# Substitutions in a minibinder against a Providencia DUF4231 protein

The starting design was a 78-residue minibinder that laid three helices against a largely helical site on a DUF4231 domain-containing protein from Providencia.

Target: MNKEQFNELERDYSNAESNRKWGMYIFIGAILVMIANISWGWSDSPVFVGIIIGGSLVFSAINYEKSKVLKRKLDQICTSRYGKTYKDSLIEIIHDKWI

Starting design: PGHGKHFIFHLIHHMDAEHFMAKAKIMAGHEEVKAVKDPEEKENTAFEILENFDKAGELDESDLTEFVYLAKEELDAQ

In silico complex, binder last:
Amino acid sequence: MNKEQFNELERDYSNAESNRKWGMYIFIGAILVMIANISWGWSDSPVFVGIIIGGSLVFSAINYEKSKVLKRKLDQICTSRYGKTYKDSLIEIIHDKWI
Amino acid sequence: PGHGKHFIFHLIHHMDAEHFMAKAKIMAGHEEVKAVKDPEEKENTAFEILENFDKAGELDESDLTEFVYLAKEELDAQ
Repeated sequence: MNKEQFNELERDYSNAESNRKWGMYIFIGAILVMIANISWGWSDSPVFVGIIIGGSLVFSAINYEKSKVLKRKLDQICTSRYGKTYKDSLIEIIHDKWI
Repeated sequence: PGHGKHFIFHLIHHMDAEHFMAKAKIMAGHEEVKAVKDPEEKENTAFEILENFDKAGELDESDLTEFVYLAKEELDAQ
């Protein structure tokens, strides 16, 4: 494995976690819109809000599974290379020049 | 019935602020590393910023990963 391949794994992990977080924010926001619809009798169709709730949850779940796989790979590589987890290896990773 | 509603509002407000601040800190750290021209000082600056982020505890592992990735790109551009 070369440095570019490892850097791509790091980028992919960060992106998957960001997507998971944004999906959860959208999910919670859509729940609040649904509560408002029930509480204040808004004229909007609840079907549309329900689709957003389901879609955002699936989106978050897909990205969560992706981040888990990527975290496992990063930990495996760092355990092989440094004898410790990815998080514990961050200083070595910045300093390390792959040859 | 109102109990869960109050908890959810507090959680969302807190999460939004934390997410915005995390991205702002990462961007600021990246620009600080980018501004340093001396390769040795640039590397030391990156280590200092990473240590400060870890010590502050406001950034999770994925946010630290993003900073490490950006810092490594700046160091490799030397």

Binder helix 1 covered the target's hydrophobic Trp22, Tyr25, Ile28 and Leu32. Helix 2 lay against target Leu90, Ile91, Ile94 and His95. Helix 3 shared part of that surface, packed on target Tyr13 and Tyr86, and formed salt bridges to the charged residues around them.

All structures and binding effects described here were predicted, and none was measured. Each trial modified the best design so far, called the template, and was compared with it. Substitutions always refer to the binder.

## Trial 1: p.Phe47Ala and p.Asp54Gln

In helix 2, Phe47 rested on target Ile91 and His95, and Asp54 paired with target Lys87. The p.Phe47Ala, p.Asp54Gln variant was predicted to be a far stronger binder than the starting design, and it became the template.

Both new residues only grazed the target, but binder Ala46 now reached target Ile94, binder Glu51 reached Ile91, and binder Glu43 formed a salt bridge with Lys97. Removing the bulky ring may have let the helix settle closer, although neither substitution was tested alone.

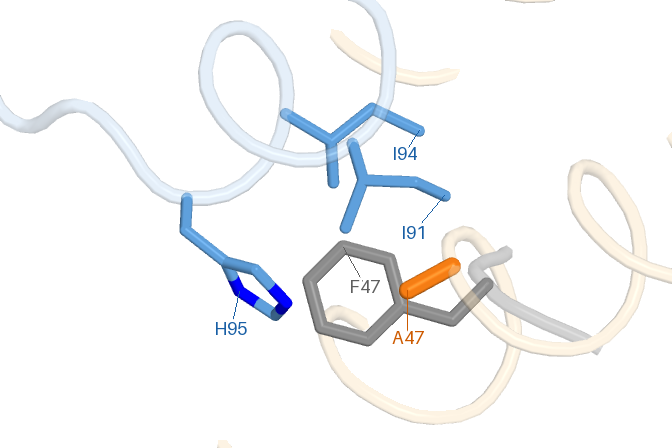
The p.Phe47Ala site, with the old side chain in gray, the new one in orange, and target Ile91, Ile94 and His95 in blue. Dashes in these pictures mark polar contacts in a single prediction; the text goes by what most predictions agree on, which may be fewer bonds.

## Trial 2: p.Glu43Arg and p.Glu61Gln

Glu43 in helix 2 hydrogen-bonded to target His95 and paired with Lys97, while Glu61 in helix 3 paired with target Lys71. Under p.Glu43Arg and p.Glu61Gln, predicted binding was greatly impaired.

Both salt bridges disappeared, although Arg43 found a hydrogen bond to the backbone of target Ile94. A positive charge beside target Lys97 was plausibly unfavorable, but the two effects could not be separated.

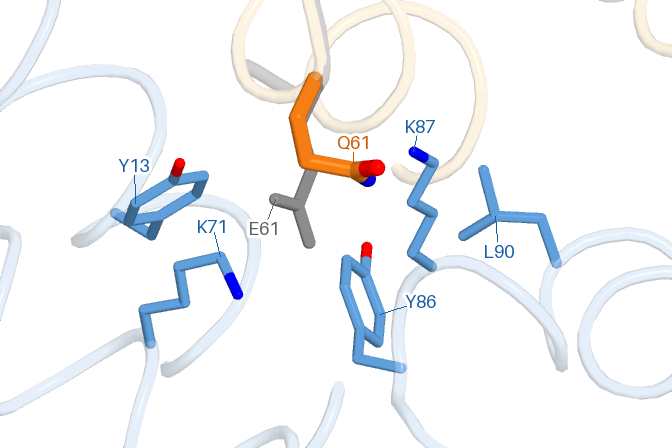
The p.Glu61Gln site with target Lys71, Tyr86 and Lys87.

## Trial 3: p.Ile8Tyr and p.Ala46Val

Ile8 in helix 1 touched target Leu32, and Ala46 in helix 2 touched target Ile94. After p.Ile8Tyr and p.Ala46Val, modelled binding deteriorated.

Both larger residues kept their partners, but binder Leu50 lost target Ile94, and binder Thr65 lost its hydrogen bond to target Tyr86. One or both substitutions may have shifted how the binder sat.

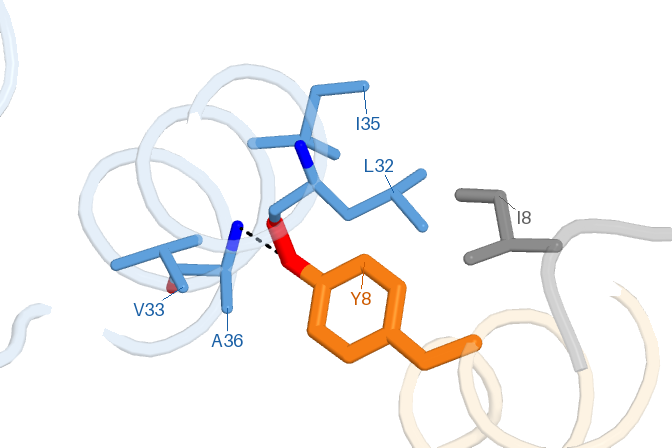
The p.Ile8Tyr site near target Leu32 and Ile35, with the old binder laid onto the new pose.

## Trial 4: p.Ala47Leu

Ala47 only brushed target Ile91, Ile94 and His95. The computed consequence of p.Ala47Leu was greatly weakened binding.

Leucine packed against those same residues, but contacts were lost from binder Ala46 to target Ile94 and from helix 1 to target Leu32 and Trp40. The larger side chain probably acted as a wedge, gaining local contact at the expense of the overall fit.

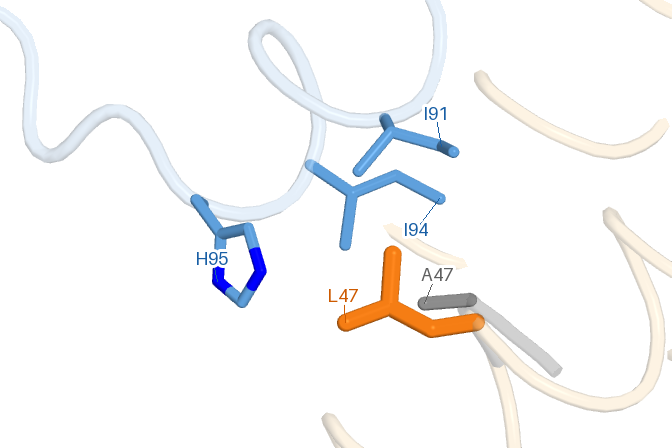
The p.Ala47Leu site facing target Ile91, Ile94 and His95.

## Trial 5: p.Thr65Ile

Thr65 in helix 3 sat among target Glu10, Tyr13 and Tyr86, hydrogen-bonding to the last. The p.Thr65Ile variant was predicted to be a far weaker binder than the template.

Isoleucine still touched the tyrosines but had no hydroxyl for the hydrogen bond. Binder Glu61 and Ser62 also lost their packing on target Tyr86 and Tyr13, respectively. This partly polar site apparently suited a small hydrogen-bonding residue.

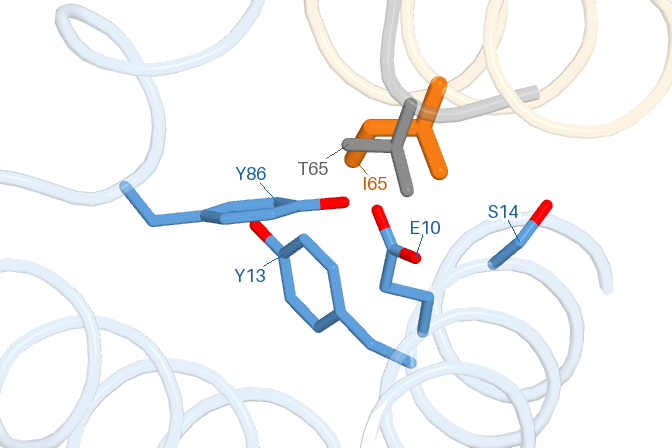
The p.Thr65Ile site among target Glu10, Tyr13 and Tyr86.

## Trial 6: p.Tyr69Ile

Tyr69 in helix 3 lay against target Asn7 and Arg11. Under p.Tyr69Ile, predicted binding was improved, and the substitution was carried forward.

Ile69 packed on target Glu10 and Arg11, and binder Glu73 gained a salt bridge to that arginine, while binder Glu51 lost target Ile91. A compact aliphatic group may have fitted the carbon stems of these charged residues better than a ring.

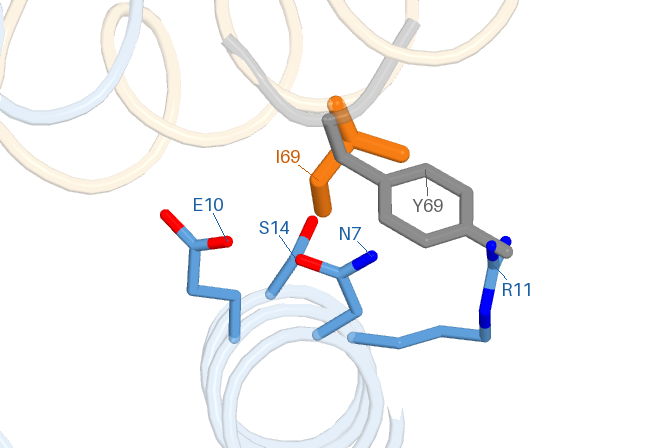
The p.Tyr69Ile site with target Asn7, Glu10 and Arg11.

## Trial 7: p.Asn44Thr and p.Asp76Glu

Asn44 in helix 2 grazed target His95, and Asp76 in helix 3 paired with target Lys3. After p.Asn44Thr and p.Asp76Glu, computed binding deteriorated.

Glu76 kept its salt bridge, but Thr44 made no lasting contact and neighboring Glu43 lost its bridge to target Lys97. The β-branched threonine may have disturbed helix 2, though the longer acid could also have contributed.

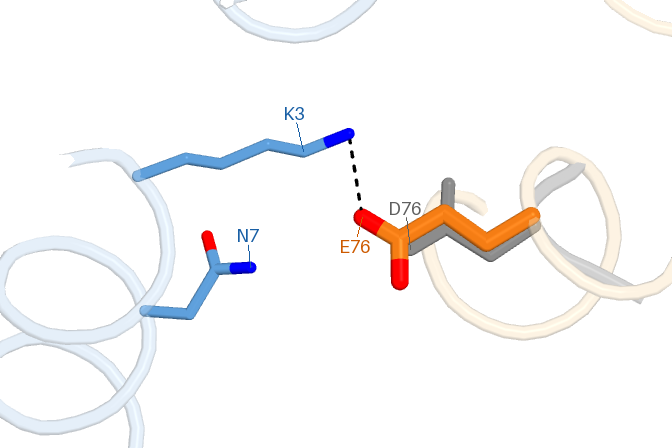
The p.Asp76Glu site beside target Lys3 and Asn7.

## Trial 8: p.Leu75Ile

Leu75, late in helix 3, scarcely reached target Ile94. The predicted consequence of p.Leu75Ile was preserved binding, and the template stayed unchanged.

Isoleucine made the same glancing contact, so the exact branching probably mattered little at this edge of the interface.

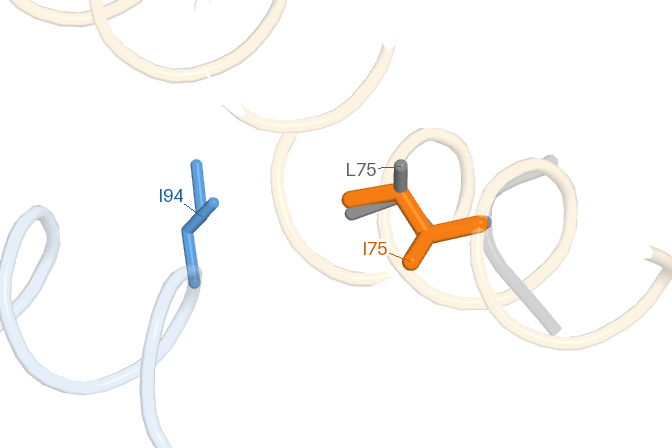
The p.Leu75Ile site near target Ile94.

## Trial 9: p.Glu73Leu

Glu73 in helix 3 formed a salt bridge with target Arg11. The p.Glu73Leu variant was predicted to bind about as well as the template and was not kept.

Leu73 had no stable partner. The lost bridge was apparently worth little, as is common when water competes for surface charges.

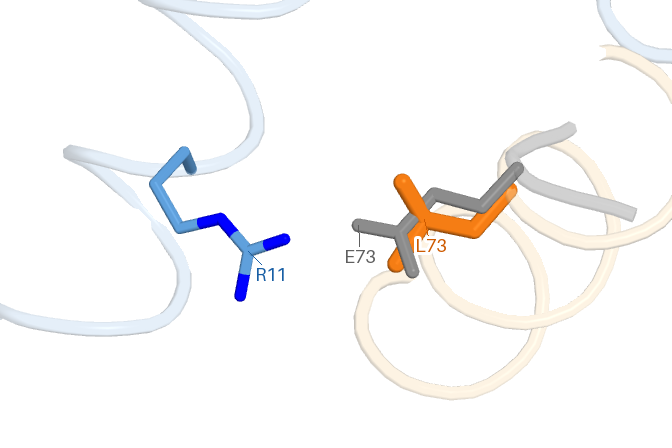
The p.Glu73Leu site beside target Arg11.

## Trial 10: p.Met15Trp

In the template, Met15 of helix 1 rested on target Tyr25. Under p.Met15Trp, modelled binding was preserved, and methionine stayed.

Tryptophan touched target Ile28 as well as Tyr25. The surface seemed to have room for a large ring without rewarding it.

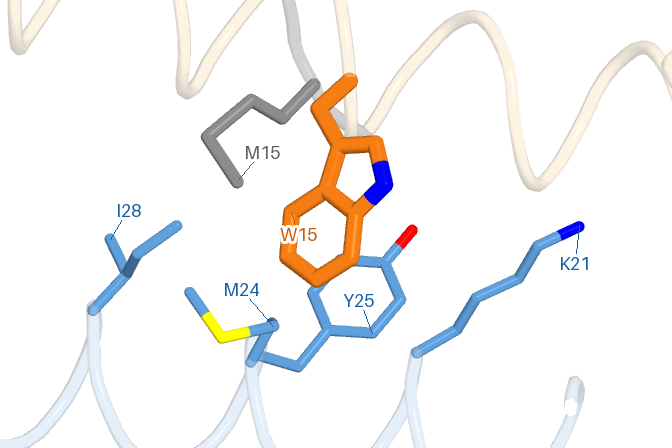
The p.Met15Trp site near target Tyr25 and Ile28, with the old binder laid onto the new pose.

## Trial 11: p.Lys72His

Lys72 in helix 3 hydrogen-bonded to target Asn7, paired with Glu10 and packed on Ile93. After p.Lys72His, predicted binding deteriorated sharply.

Histidine touched target Ile93 and Ile94 and bonded to the Ile93 backbone, but lost the links to Asn7 and Glu10. The shorter, mostly neutral ring may have given up lysine's interactions while being too polar to suit the isoleucines.

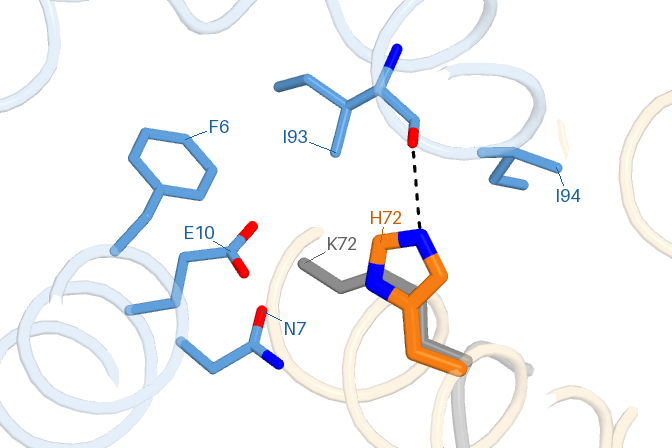
The p.Lys72His site among target Asn7, Glu10, Ile93 and Ile94.

## Trial 12: p.Ile8Leu and p.Asp16Met

Neither Ile8 nor Asp16 of helix 1 held a steady target contact in this template. The computed consequence of p.Ile8Leu with p.Asp16Met was strengthened binding, and both were carried forward.

Leu8 reached target Leu32, and Met16 lay on target Trp22 and Tyr25. Binder Lys5 also gained target Ile35, and binder Ile12 gained Tyr25 and Ile28. Fuller coverage of this hydrophobic stripe was the likely benefit, with each substitution's share unknown.

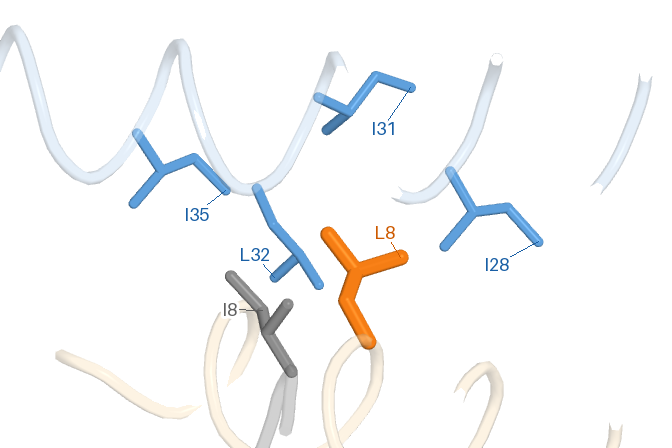
The p.Ile8Leu site near target Ile28, Leu32 and Ile35, with the old binder laid onto the new pose.

## Trial 13: p.Gln54Met

Gln54 in helix 2 now hydrogen-bonded to the backbone of target Lys87. The p.Gln54Met variant was essentially no different from the template in predicted binding, and glutamine stayed.

Methionine merely brushed Lys87, suggesting that the hydrogen bond had contributed little.

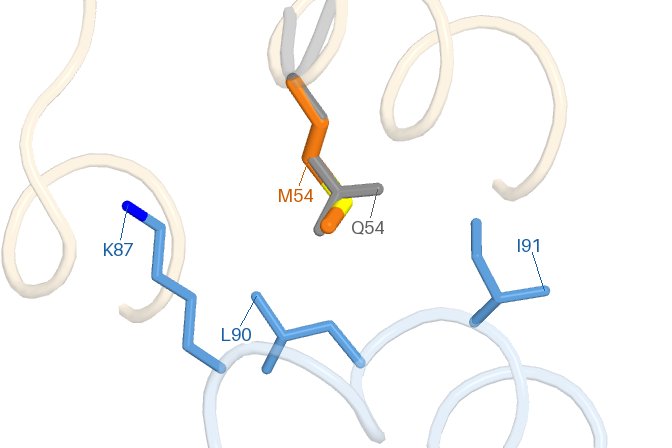
The p.Gln54Met site with target Lys87, Leu90 and Ile91.

## Trial 14: p.Glu43Lys and p.Ala47Asn

Glu43 engaged target His95 and Lys97, while Ala47 lightly touched target Ile91, Ile94 and His95. Under p.Glu43Lys and p.Ala47Asn, modelled binding was impaired.

Asn47 packed on target Ile91 and hydrogen-bonded to His95. Lys43 still touched His95 but lost both the hydrogen bond and the salt bridge. Charge reversal near target Lys97, crowding at binder position 47, or both could have been responsible.

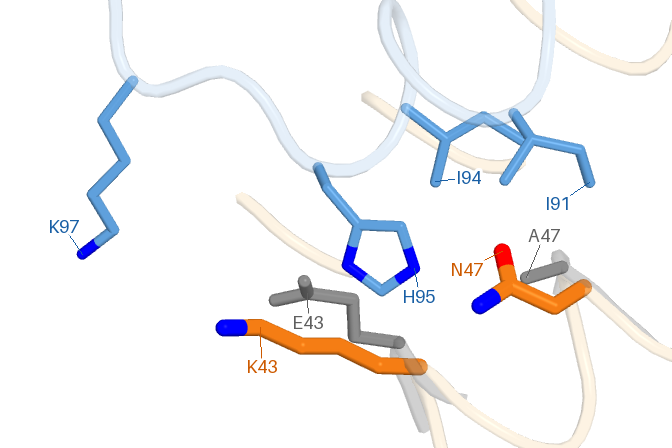
The p.Glu43Lys and p.Ala47Asn sites facing target Ile91, Ile94, His95 and Lys97.

## Trial 15: p.Gln54Met and p.Asp60Glu

Gln54 bonded to the backbone of target Lys87, and Asp60, in the loop before helix 3, paired with target Lys21. After p.Gln54Met and p.Asp60Glu, predicted binding remained comparable, and neither was kept.

Met54 again only grazed the target. Glu60 retained the bridge while approaching the like-charged target Glu17, so the loop appeared to tolerate either acid.

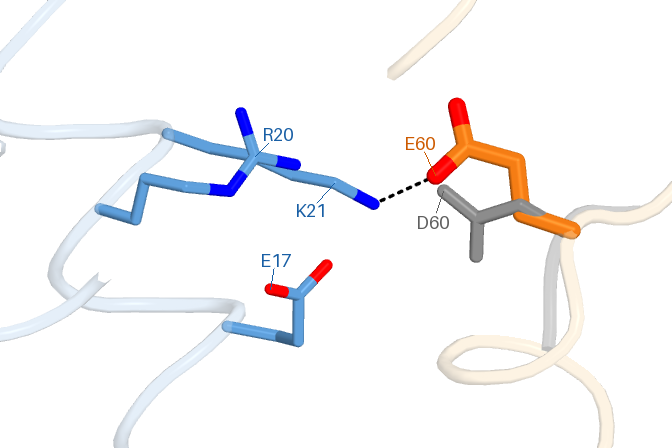
The p.Asp60Glu site beside target Glu17 and Lys21.

## Trial 16: p.Lys5Tyr and p.Lys72Leu

Lys5 in helix 1 touched target Ile35, and Lys72 engaged target Asn7, Glu10 and Ile93. The predicted consequence of p.Lys5Tyr with p.Lys72Leu was preserved binding, leaving the template unchanged.

Tyr5 covered target Leu32 and Ile35, while Leu72 traded lysine's contacts for packing on target Ile94. Leucine may have suited that hydrophobic neighbor better than histidine had, or the tyrosine may have offset a loss.

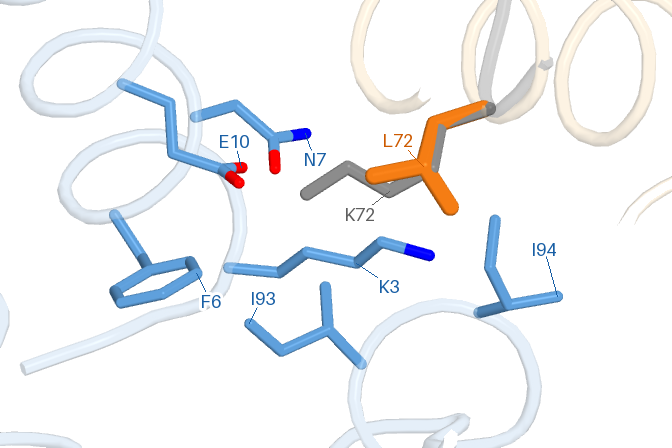
The p.Lys72Leu site among target Asn7, Glu10, Ile93 and Ile94.

## Trial 17: p.Leu8Phe

Leu8 in helix 1 rested on target Leu32. The p.Leu8Phe variant was predicted to bind much like the template, which kept leucine.

Phenylalanine spread across target Ile31, Leu32 and Ile35. The contacts did not explain why this broader packing brought no gain.

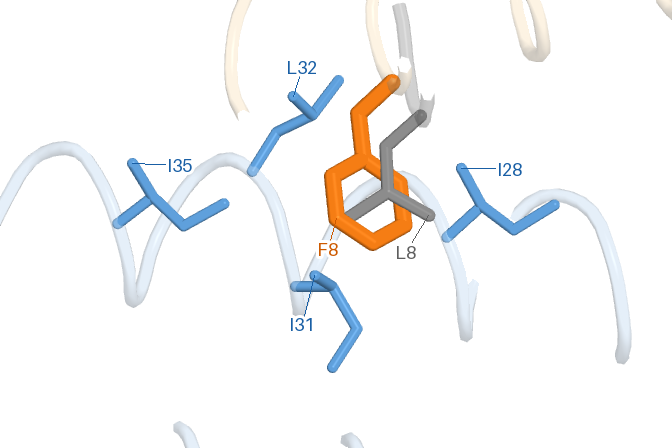
The p.Leu8Phe site against target Ile31, Leu32 and Ile35.

## Trial 18: p.Ala47Val and p.Ala71Gly

Ala47 skimmed target Ile91, Ile94 and His95, and Ala71 in helix 3 just reached target Ile94. Under p.Ala47Val and p.Ala71Gly, computed binding was impaired.

Val47 pressed on target His95 and Gly71 lost contact. Despite some new packing elsewhere, binder Glu43 lost its bridge to target Lys97. Valine may have crowded the interface, and flexible glycine may have loosened helix 3.

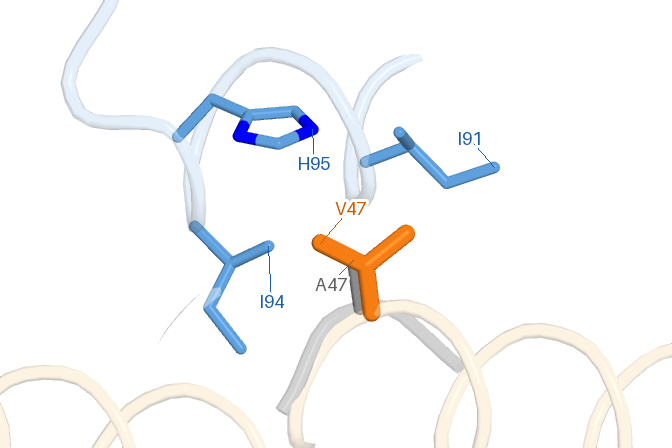
The p.Ala47Val site facing target Ile91, Ile94 and His95.

## Trial 19: p.Gln54Glu and p.Glu61Leu

Gln54 bonded to the backbone of target Lys87. Glu61 packed on target Tyr86 and Lys87 and paired with Lys71, but lay near the target's acidic Asp75. After p.Gln54Glu and p.Glu61Leu, predicted binding remained comparable, and neither was adopted.

Glu54 lost the hydrogen bond. Leu61 kept the packing and added target Tyr13, which, together with relief from charge repulsion, may have balanced the missing salt bridge.

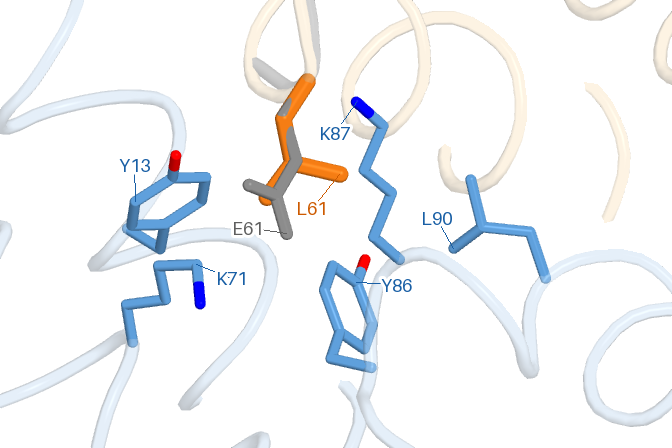
The p.Glu61Leu site among target Tyr13, Lys71, Tyr86 and Lys87.

## The final design

The best design came from trial 12 and carried p.Ile8Leu, p.Asp16Met, p.Phe47Ala, p.Asp54Gln and p.Tyr69Ile. Its interface was modelled with confidence, and it was predicted to bind far better than the starting design.

Final design: PGHGKHFLFHLIHHMMAEHFMAKAKIMAGHEEVKAVKDPEEKENTAAEILENFQKAGELDESDLTEFVILAKEELDAQ

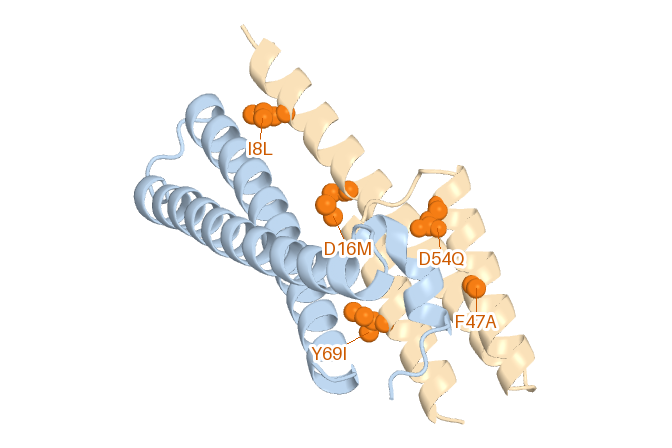
The final complex, with the target in pale blue, the binder in pale orange and the side chains that differ from the start as orange spheres.

## What this target wanted from a binder

On helix 1, the predictions favored hydrophobic side chains along the target's stripe from Trp22 to Ile35, supplied by binder Leu8, Ile12, Met15 and Met16. Enlarging them to Phe8 or Trp15 added nothing.

On helix 2, they favored a small alanine at position 47 and a glutamate at 43, facing target His95 and Lys97. Position 54 was more permissive. Binder Leu50, with Leu64 and Val68 from helix 3, covered the hydrophobic patch around target Leu90, although these positions were never varied.

On helix 3, they favored Thr65 with its hydrogen bond to target Tyr86, a compact Ile69, and Lys72 reaching target Asn7 and Glu10. Leucine at 72 was tolerated alongside binder Tyr5. The salt bridge from binder Glu73 was dispensable, as was that from Glu61 in one paired variant.

The predictions argued against bulk at binder position 47, isoleucine at 65 and histidine at 72. On the evidence of paired substitutions only, they also disfavored a positive charge at 43. A side chain that touched more of the target often brought no predicted gain, so each substitution had to be judged by the fit of the whole interface.